# Reshaping a minibinder against a DUF2059 protein

The target was a DUF2059 domain-containing protein from Bacteroidota, possibly just one domain of it. Its site was mostly helical and rich in methionine and other hydrophobic residues, with some polar side chains among them.

Target sequence: MKKSLLILSFCVLSFSANAQNTSKSEKINQLLELTGSGKIGIQVMNQMMEHLKSSSSDSKAKIEFLEEFKKEVKAEDIQNMIIPIYDKYYTESDIDQLITFYNSPIGKKMIATMPQVMTESIIAGQAWGKQIVEKYQAKLKEKGNLEK

The starting binder, 65 residues in three helices: SKAREIIREIRRAMEENAGNPVGLYPAAQSLIDEFDDVDDDDDEEEALLALLQYILVTAVSFAAL

Predicted structure:
């Protein structure tokens, strides 16, 4: 009887903890599916990987390695990695409110425009990065001239 | 070596752009272009793996927005 009571108590505790984590984690996963979090990560990776593949076009073995590397990265894996981070910083009530927001008309508009916003942000970042490199190159030339 | 120089640049870019996906992505394009010039077999694999890690960090950073 006392051994059976201890086993029963342990099982109840384990079930309660698992149910609690599963419920909030399921809501966070719902939120991430709704916003397309993992899909955005895959899109960003694919764009950079296509660039890397095109600069490696003379090496068939390297291209095959990069394709196999891409297969190891799934949207689900990215989202699963983010779930415990959201769990740390948001309450279940916060997650409920975010889900409600992204299901609203303005929330849906944000999601629908994300590909265009991301593309324009990448182009702006590329232009900005080019400016920084050119600025440092000009500073190096000025320093060389002054040392003459 | 060129491979060692690129590995240092990758680490610097990750530090400078921590939490800033918009900065991480343009730096990736430059690093990929520079990687094409690596021909030192001793460290080329290490540089490729560092670059792939940078790509994954960038992807996860965008996904977390």

Nothing was measured experimentally; all structures and binding effects were computational predictions. Each step altered the parent, meaning the best design so far. Residues belong to the binder unless marked as the target's.

## Step 1

The substitutions were Y to M at position 25, L to G at 52, A to T at 59 and F to L at 62. Y25 had hydrogen-bonded to target Q47 and, like F62, covered target V44. L52 had nestled among target M49, F65, L66 and F69, and A59 against target G41 and M45.

Predicted binding decreased sharply, and no reliable pose emerged. Glycine removes the side chain and destabilizes helices, making position 52 a plausible contributor.

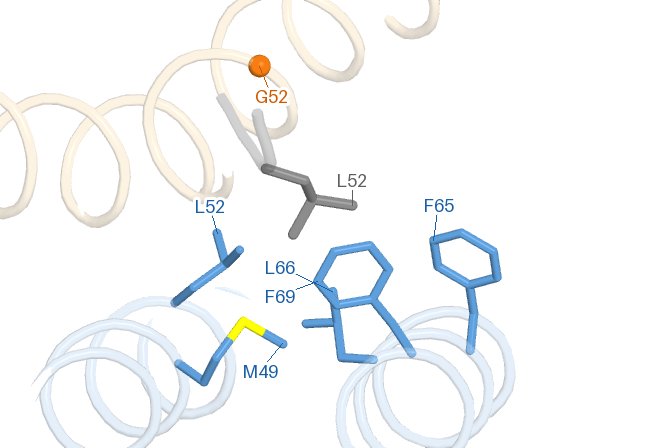
L to G at position 52, overlaid on the parent's pose near target M49, F65, L66 and F69, with the old residue gray, the new orange and the target's blue. Each close-up shows one of several predicted models, with close polar atoms joined by dashes; the discussion ignores those that don't recur across predictions.

## Step 2

This step changed Q to N at position 29, S to E at 30, D to S at 33 and L to V at 52. Q29 and D33 had hydrogen-bonded to target H51, S30 had no lasting contact, and L52 lay in its hydrophobic patch.

Affinity was estimated to be lower than the parent's. N29 kept its bond, but S33 only grazed target H51, and V52 no longer reached target F65 or L66. The shorter side chains probably cost more than was recovered elsewhere, including a new salt bridge from D39 to target K62.

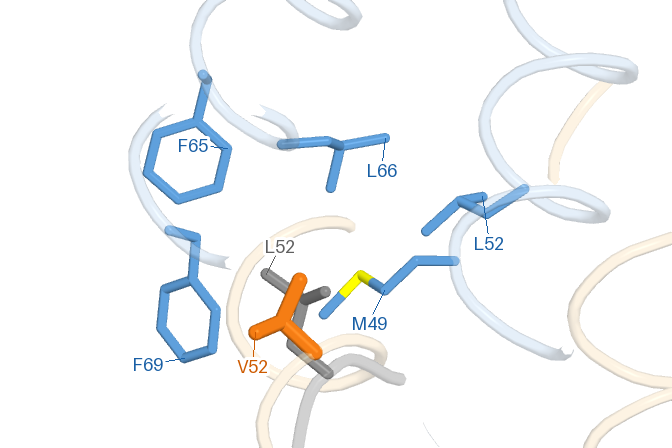
L to V at position 52, with target M49, F65, L66 and F69.

## Step 3

Next came I to H at position 32, D to Y at 33, T to W at 58 and A to L at 59. I32 and T58 had both leaned on target M48, D33 had bonded to target H51, and A59 had faced target G41.

The modelled interface was likely far worse than the parent's, and the binder could not be placed with confidence. Extra bulk at 58 and 59 may have held the helices apart.

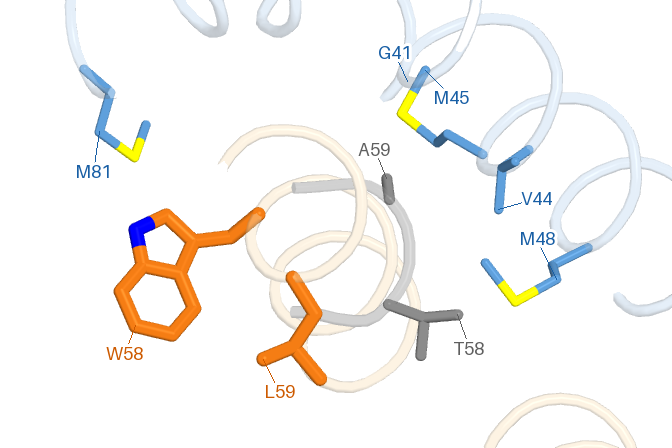
A to L at position 59 and T to W at 58, overlaid on the parent's pose near target G41, M45 and M48.

## Step 4

The variant combined A to E at position 28, Q to E at 29, E to R at 44 and L to K at 65. A28 had touched target M48 and Q29 target H51. E44 had formed a salt bridge with target K62, while L65 brushed target Y86.

The computed verdict was a large loss, with no dependable pose. A carboxylate against methionine, or arginine facing lysine, could have been responsible.

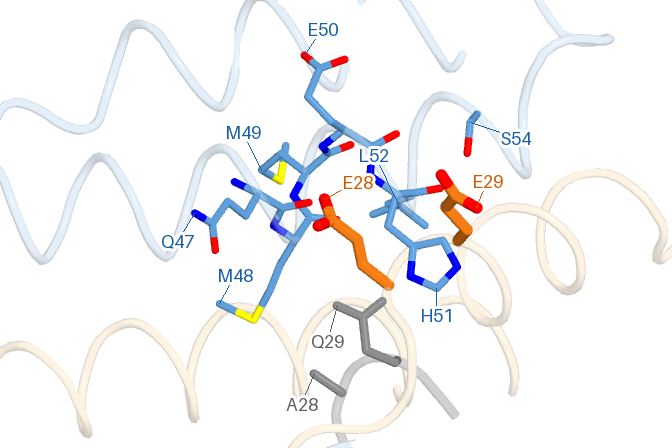
Q to E at position 29 and A to E at 28, overlaid on the parent's pose near target M48 and H51.

## Step 5

The changes were P to A at position 26, D to E at 36, A to F at 63 and A to M at 64. P26 had grazed target Q126, and D36 had rested on target S55. Backbone hydrogen bonds had linked A63 to target S37 and A64 to target Y86.

The predicted outcome for target engagement was a large loss, and the pose was uncertain. Larger side chains may have denied the end of helix 3 the close approach those bonds required.

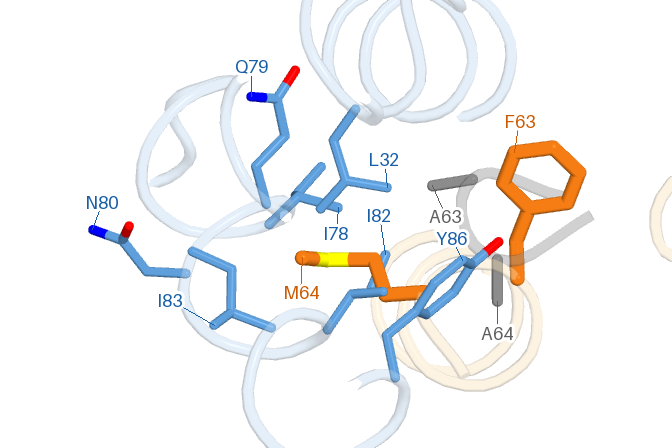
A to F at position 63 and A to M at 64, overlaid on the parent's pose near target I82 and Y86.

## Step 6

This step changed E to K at position 9, I to V at 10, M to Q at 14 and D to A at 36. The first three sat in helix 1, without steady target contacts; D36, in helix 2, had met target S55.

Predicted binding increased, and the variant became the parent. A36 only skimmed target S55, while A28 and L51 lost their packing against target M48 and L52, respectively. The contacts did not explain the gain.

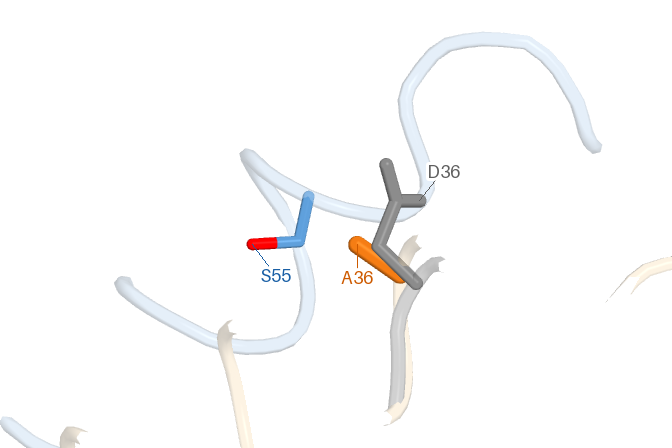
D to A at position 36, with target S55.

## Step 7

Helix 3 received L to M at position 48, L to Q at 51, I to T at 55 and F to W at 62. L48 and, faintly, L51 had touched target L52. I55 had sat among target M45, M48 and M49, and F62 against target V44 and M118.

Estimated affinity fell far below the parent's, with no trustworthy pose. Polar glutamine and threonine probably suited this greasy surface poorly.

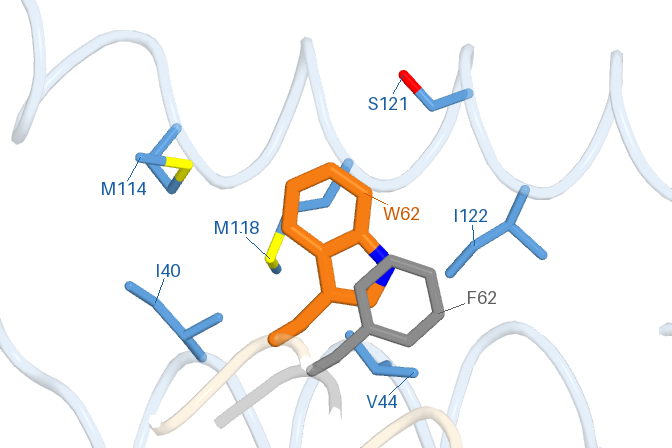
F to W at position 62, with target V44 and M118.

## Step 8

The substitutions were D to S at position 33, L to E at 48, I to V at 55 and F to M at 62. D33 had bonded to target H51, L48 had covered target L52 and F65, and I55 and F62 had the partners just described.

The computed interface was likely much poorer than the parent's. S33, V55 and M62 kept their partners, but E48 lay against target K62 instead. Lost hydrophobic packing at 48, perhaps with a looser fit at 55 and 62, was a likely cause.

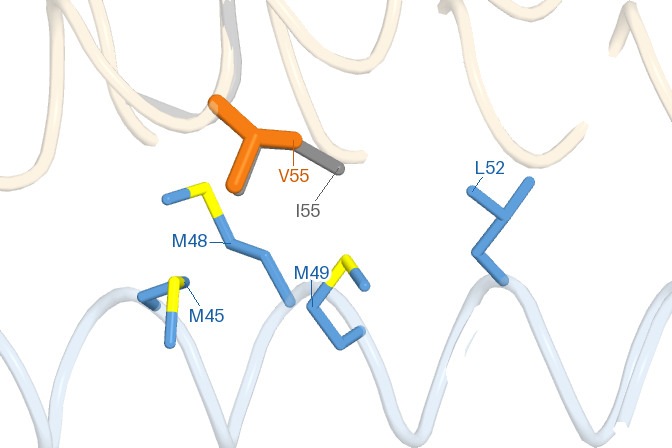
I to V at position 55, with target M45, M48 and M49.

## Step 9

Next were I to V at position 32, A to M at 36, F to W at 62 and L to I at 65. I32 had spanned target M48, H51 and L52, and F62 target V44 and M118. A36 had brushed target S55, and L65 target Y86 and M118.

The predicted verdict was a large loss. M36 settled against target S55 and W62 kept its partners, but V32 lost target M48, I65 had no steady contact, and the unchanged Q29 let go of target H51. Helix 2 may have been seated less well.

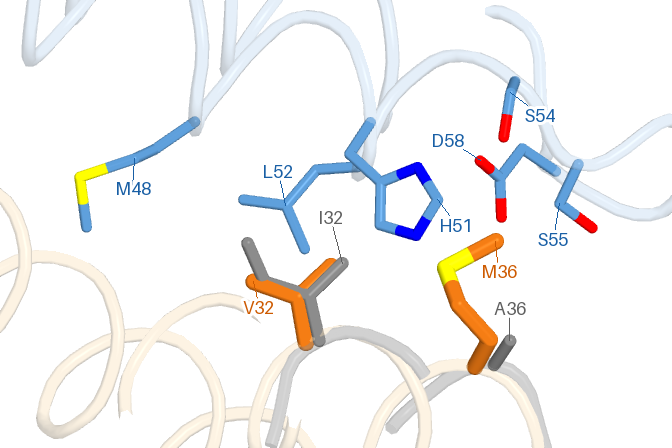
I to V at position 32 and A to M at 36, with target M48, H51, L52 and S55.

## Step 10

The sole substitution was L to Q at position 65, the terminal loop residue, which had lightly touched target Y86 and M118.

Modelled engagement of the target improved, and this design became the parent. Q65 merely brushed target Y86, so no new contact explained the gain. A polar amide may have suited a probably exposed chain end better than leucine.

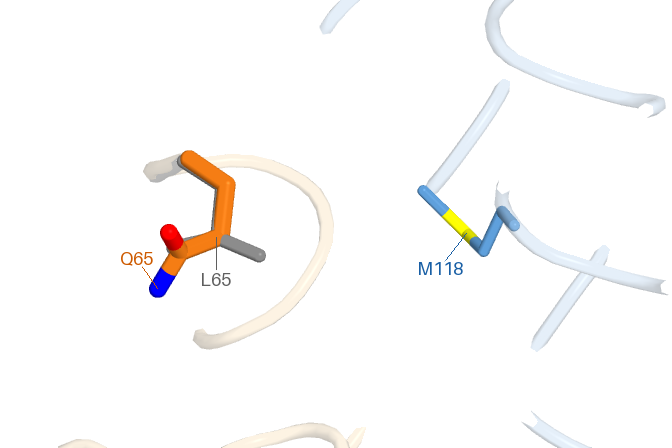
L to Q at position 65, with target M118.

## Step 11

This step changed V to I at position 60, where valine had just reached target I78, M81 and I82.

Predicted binding was essentially unchanged, so the parent stayed. I60 packed against target M81, and L48 gained contact with target K62. The extra carbon apparently fitted without adding much.

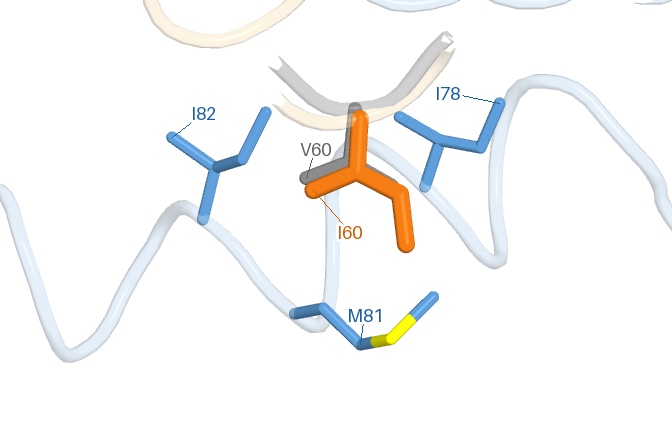
V to I at position 60, with target I78, M81 and I82.

## Step 12

The substitution was A to S at position 3, a helix 1 residue without lasting target contact.

Affinity was estimated to be close to that of the parent, which was retained. Serine found no partner either, presumably being too distant to matter.

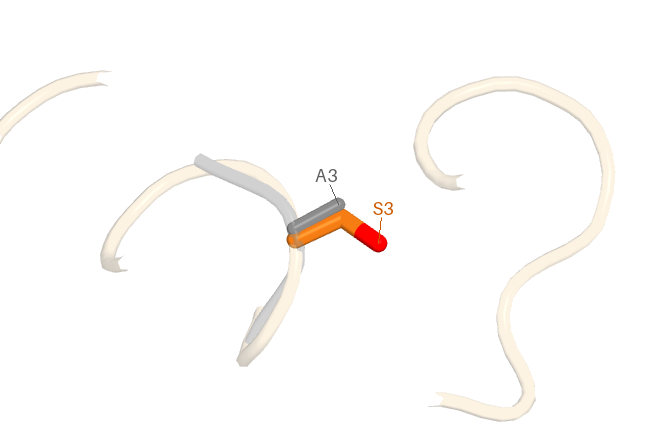
A to S at position 3, with no target residue near enough to draw.

## Step 13

The variant carried L to W at positions 48 and 52, F to Y at 62 and Q to L at 65. Both leucines had lain in the patch around target F65, F62 had covered target V44, and Q65 had grazed target Y86.

The modelled interface was likely far worse than the parent's. Yet W48 added target L52, K62 and L66, Y62 added target M118, and W52 kept its partners. The tryptophans may have crowded the patch, and L65 undid the substitution from step 10. More contacts need not mean a better fit.

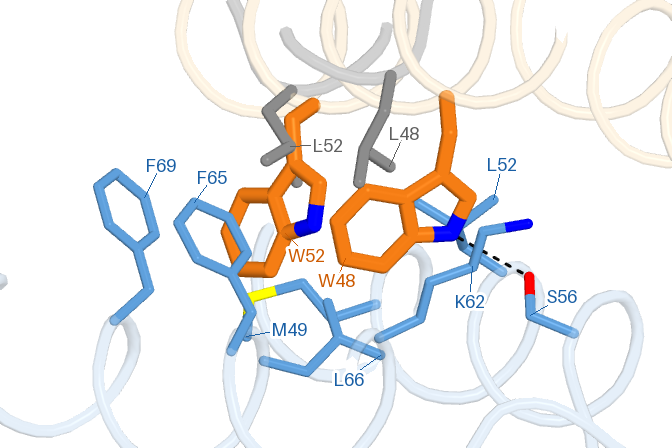
L to W at positions 52 and 48, with target M49, K62, F65, L66 and F69.

## Step 14

The changes were N to F at position 17, P to R at 26, Q to N at 29 and V to I at 60. N17 and P26 had no steady partners, Q29 had bonded to target H51, and V60 had skimmed the surface around target M81.

The computed verdict was a gain, and all four were carried forward. N29 kept the bond and I60 packed against target M81, while F17 and R26 made no lasting contact. Since I60 alone had been neutral, the others probably contributed. Removing proline may have steadied helix 2, but no variant isolated that change.

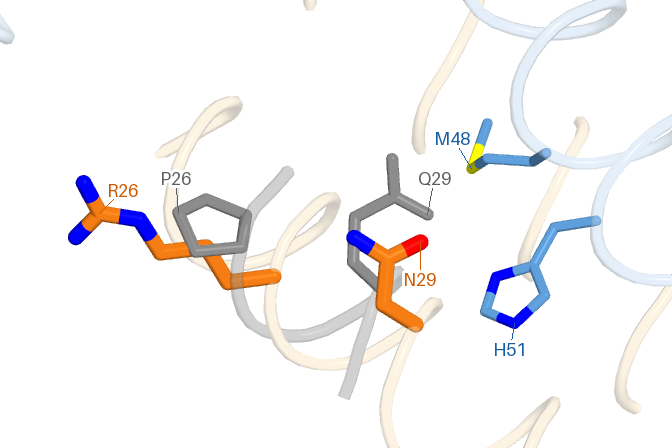
Q to N at position 29 and P to R at 26, with target M48 and H51.

## Step 15

This step changed N to R at position 29, D to T at 33, E to H at 45 and A to Y at 59. N29 and D33 had hydrogen-bonded to target H51, and E45 to target S4. A59 had fitted against target G41 and M45.

Predicted engagement suffered a large loss. T33 kept its bond, but R29 and H45 did not. Y59 additionally reached target I42, V73 and I78, while I55 lost target M45, suggesting that the ring disturbed neighboring packing.

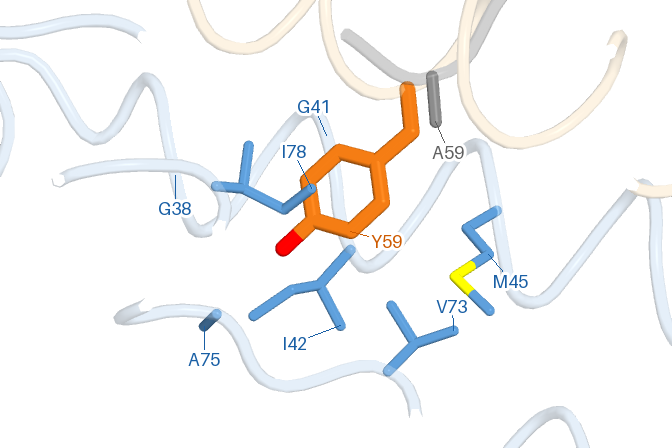
A to Y at position 59, with target G41, I42, M45, V73 and I78.

## Step 16

The substitutions were N to E at position 29, F to P at 35, E to S at 45 and A to G at 59. F35 had rested on target L52, and the others had the parent contacts described in step 15.

Predicted binding decreased steeply, leaving no reliable pose. Proline and glycine could each have weakened a helix while removing packing surface.

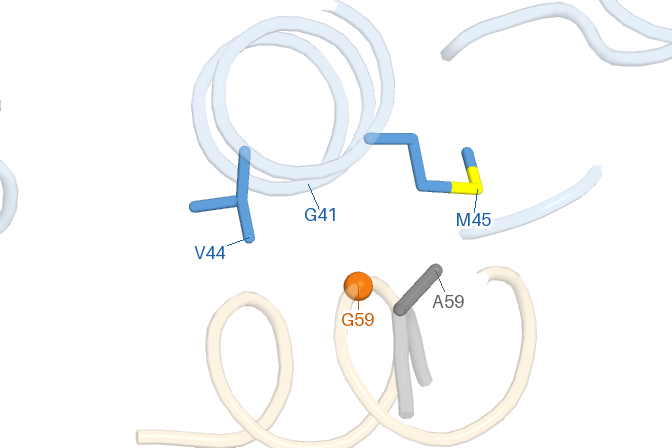
A to G at position 59, with target G41, V44 and M45.

## Step 17

Helix 3 received L to N at position 49, I to W at 55, F to Y at 62 and A to T at 63. L49 had grazed target S4 and F65, I55 had sat among the target's methionines, F62 had covered target V44, and A63 had bonded to target S37.

Affinity was estimated to be far lower than the parent's, and the binder's placement was unresolved. Tryptophan may have been too large for the methionine cluster.

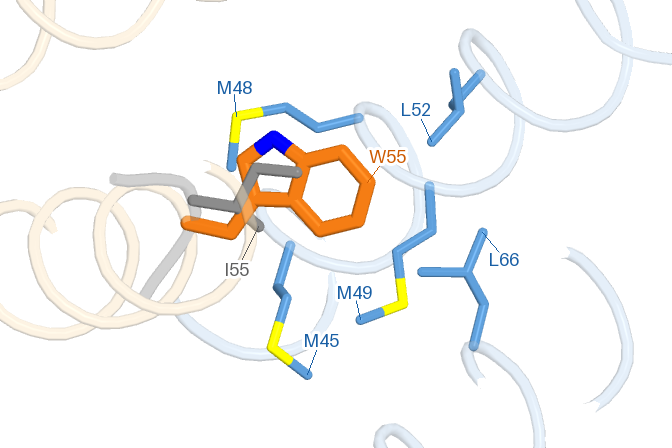
I to W at position 55, with target M45, M48 and M49.

## What the target wants from a binder

The best design came from step 14 and retained the substitutions from steps 6 and 10. Its interface was confidently modelled, and it was predicted to bind far better than the start.

Final sequence: SKAREIIRKVRRAQEEFAGNPVGLYRAANSLIDEFADVDDDDDEEEALLALLQYILVTAISFAAQ

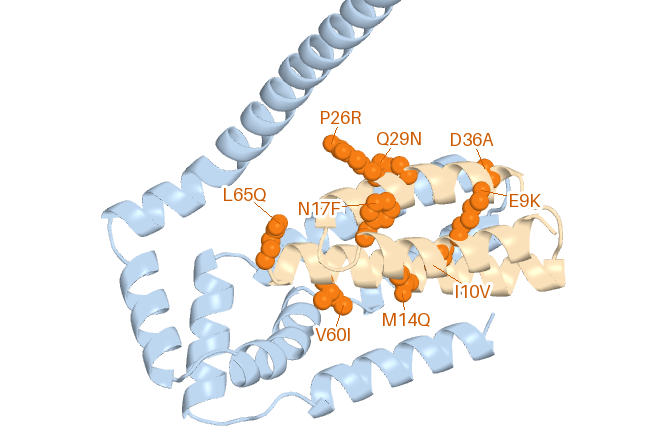
The final complex, with the target pale blue, the binder pale orange and side chains that differ from the start as orange spheres.

The predictions favored keeping the hydrophobic face of helix 3: medium-sized aliphatic L48, L52, I55 and L56 against the target's methionines and phenylalanines, and F62 over target V44. They also favored alanine at 59, opposite target G41, and at 63 and 64, where backbone hydrogen bonds formed. On helix 2, Y25, A28, I32 and F35 covered the ridge of target V44, M48 and L52.

Polar contacts framed this core: Y25 with target Q47, N29 and D33 with target H51, E44 with target K62, and E45 with target S4. The predicted gains came from substitutions outside the core, and only glutamine at 65 earned individual credit.

The predictions disfavored variants that shrank, enlarged or added charge to core side chains, or put glycine or proline into the contacting helices. Every loss involved several substitutions, so these cautions applied more firmly to the face as a whole than to any one position.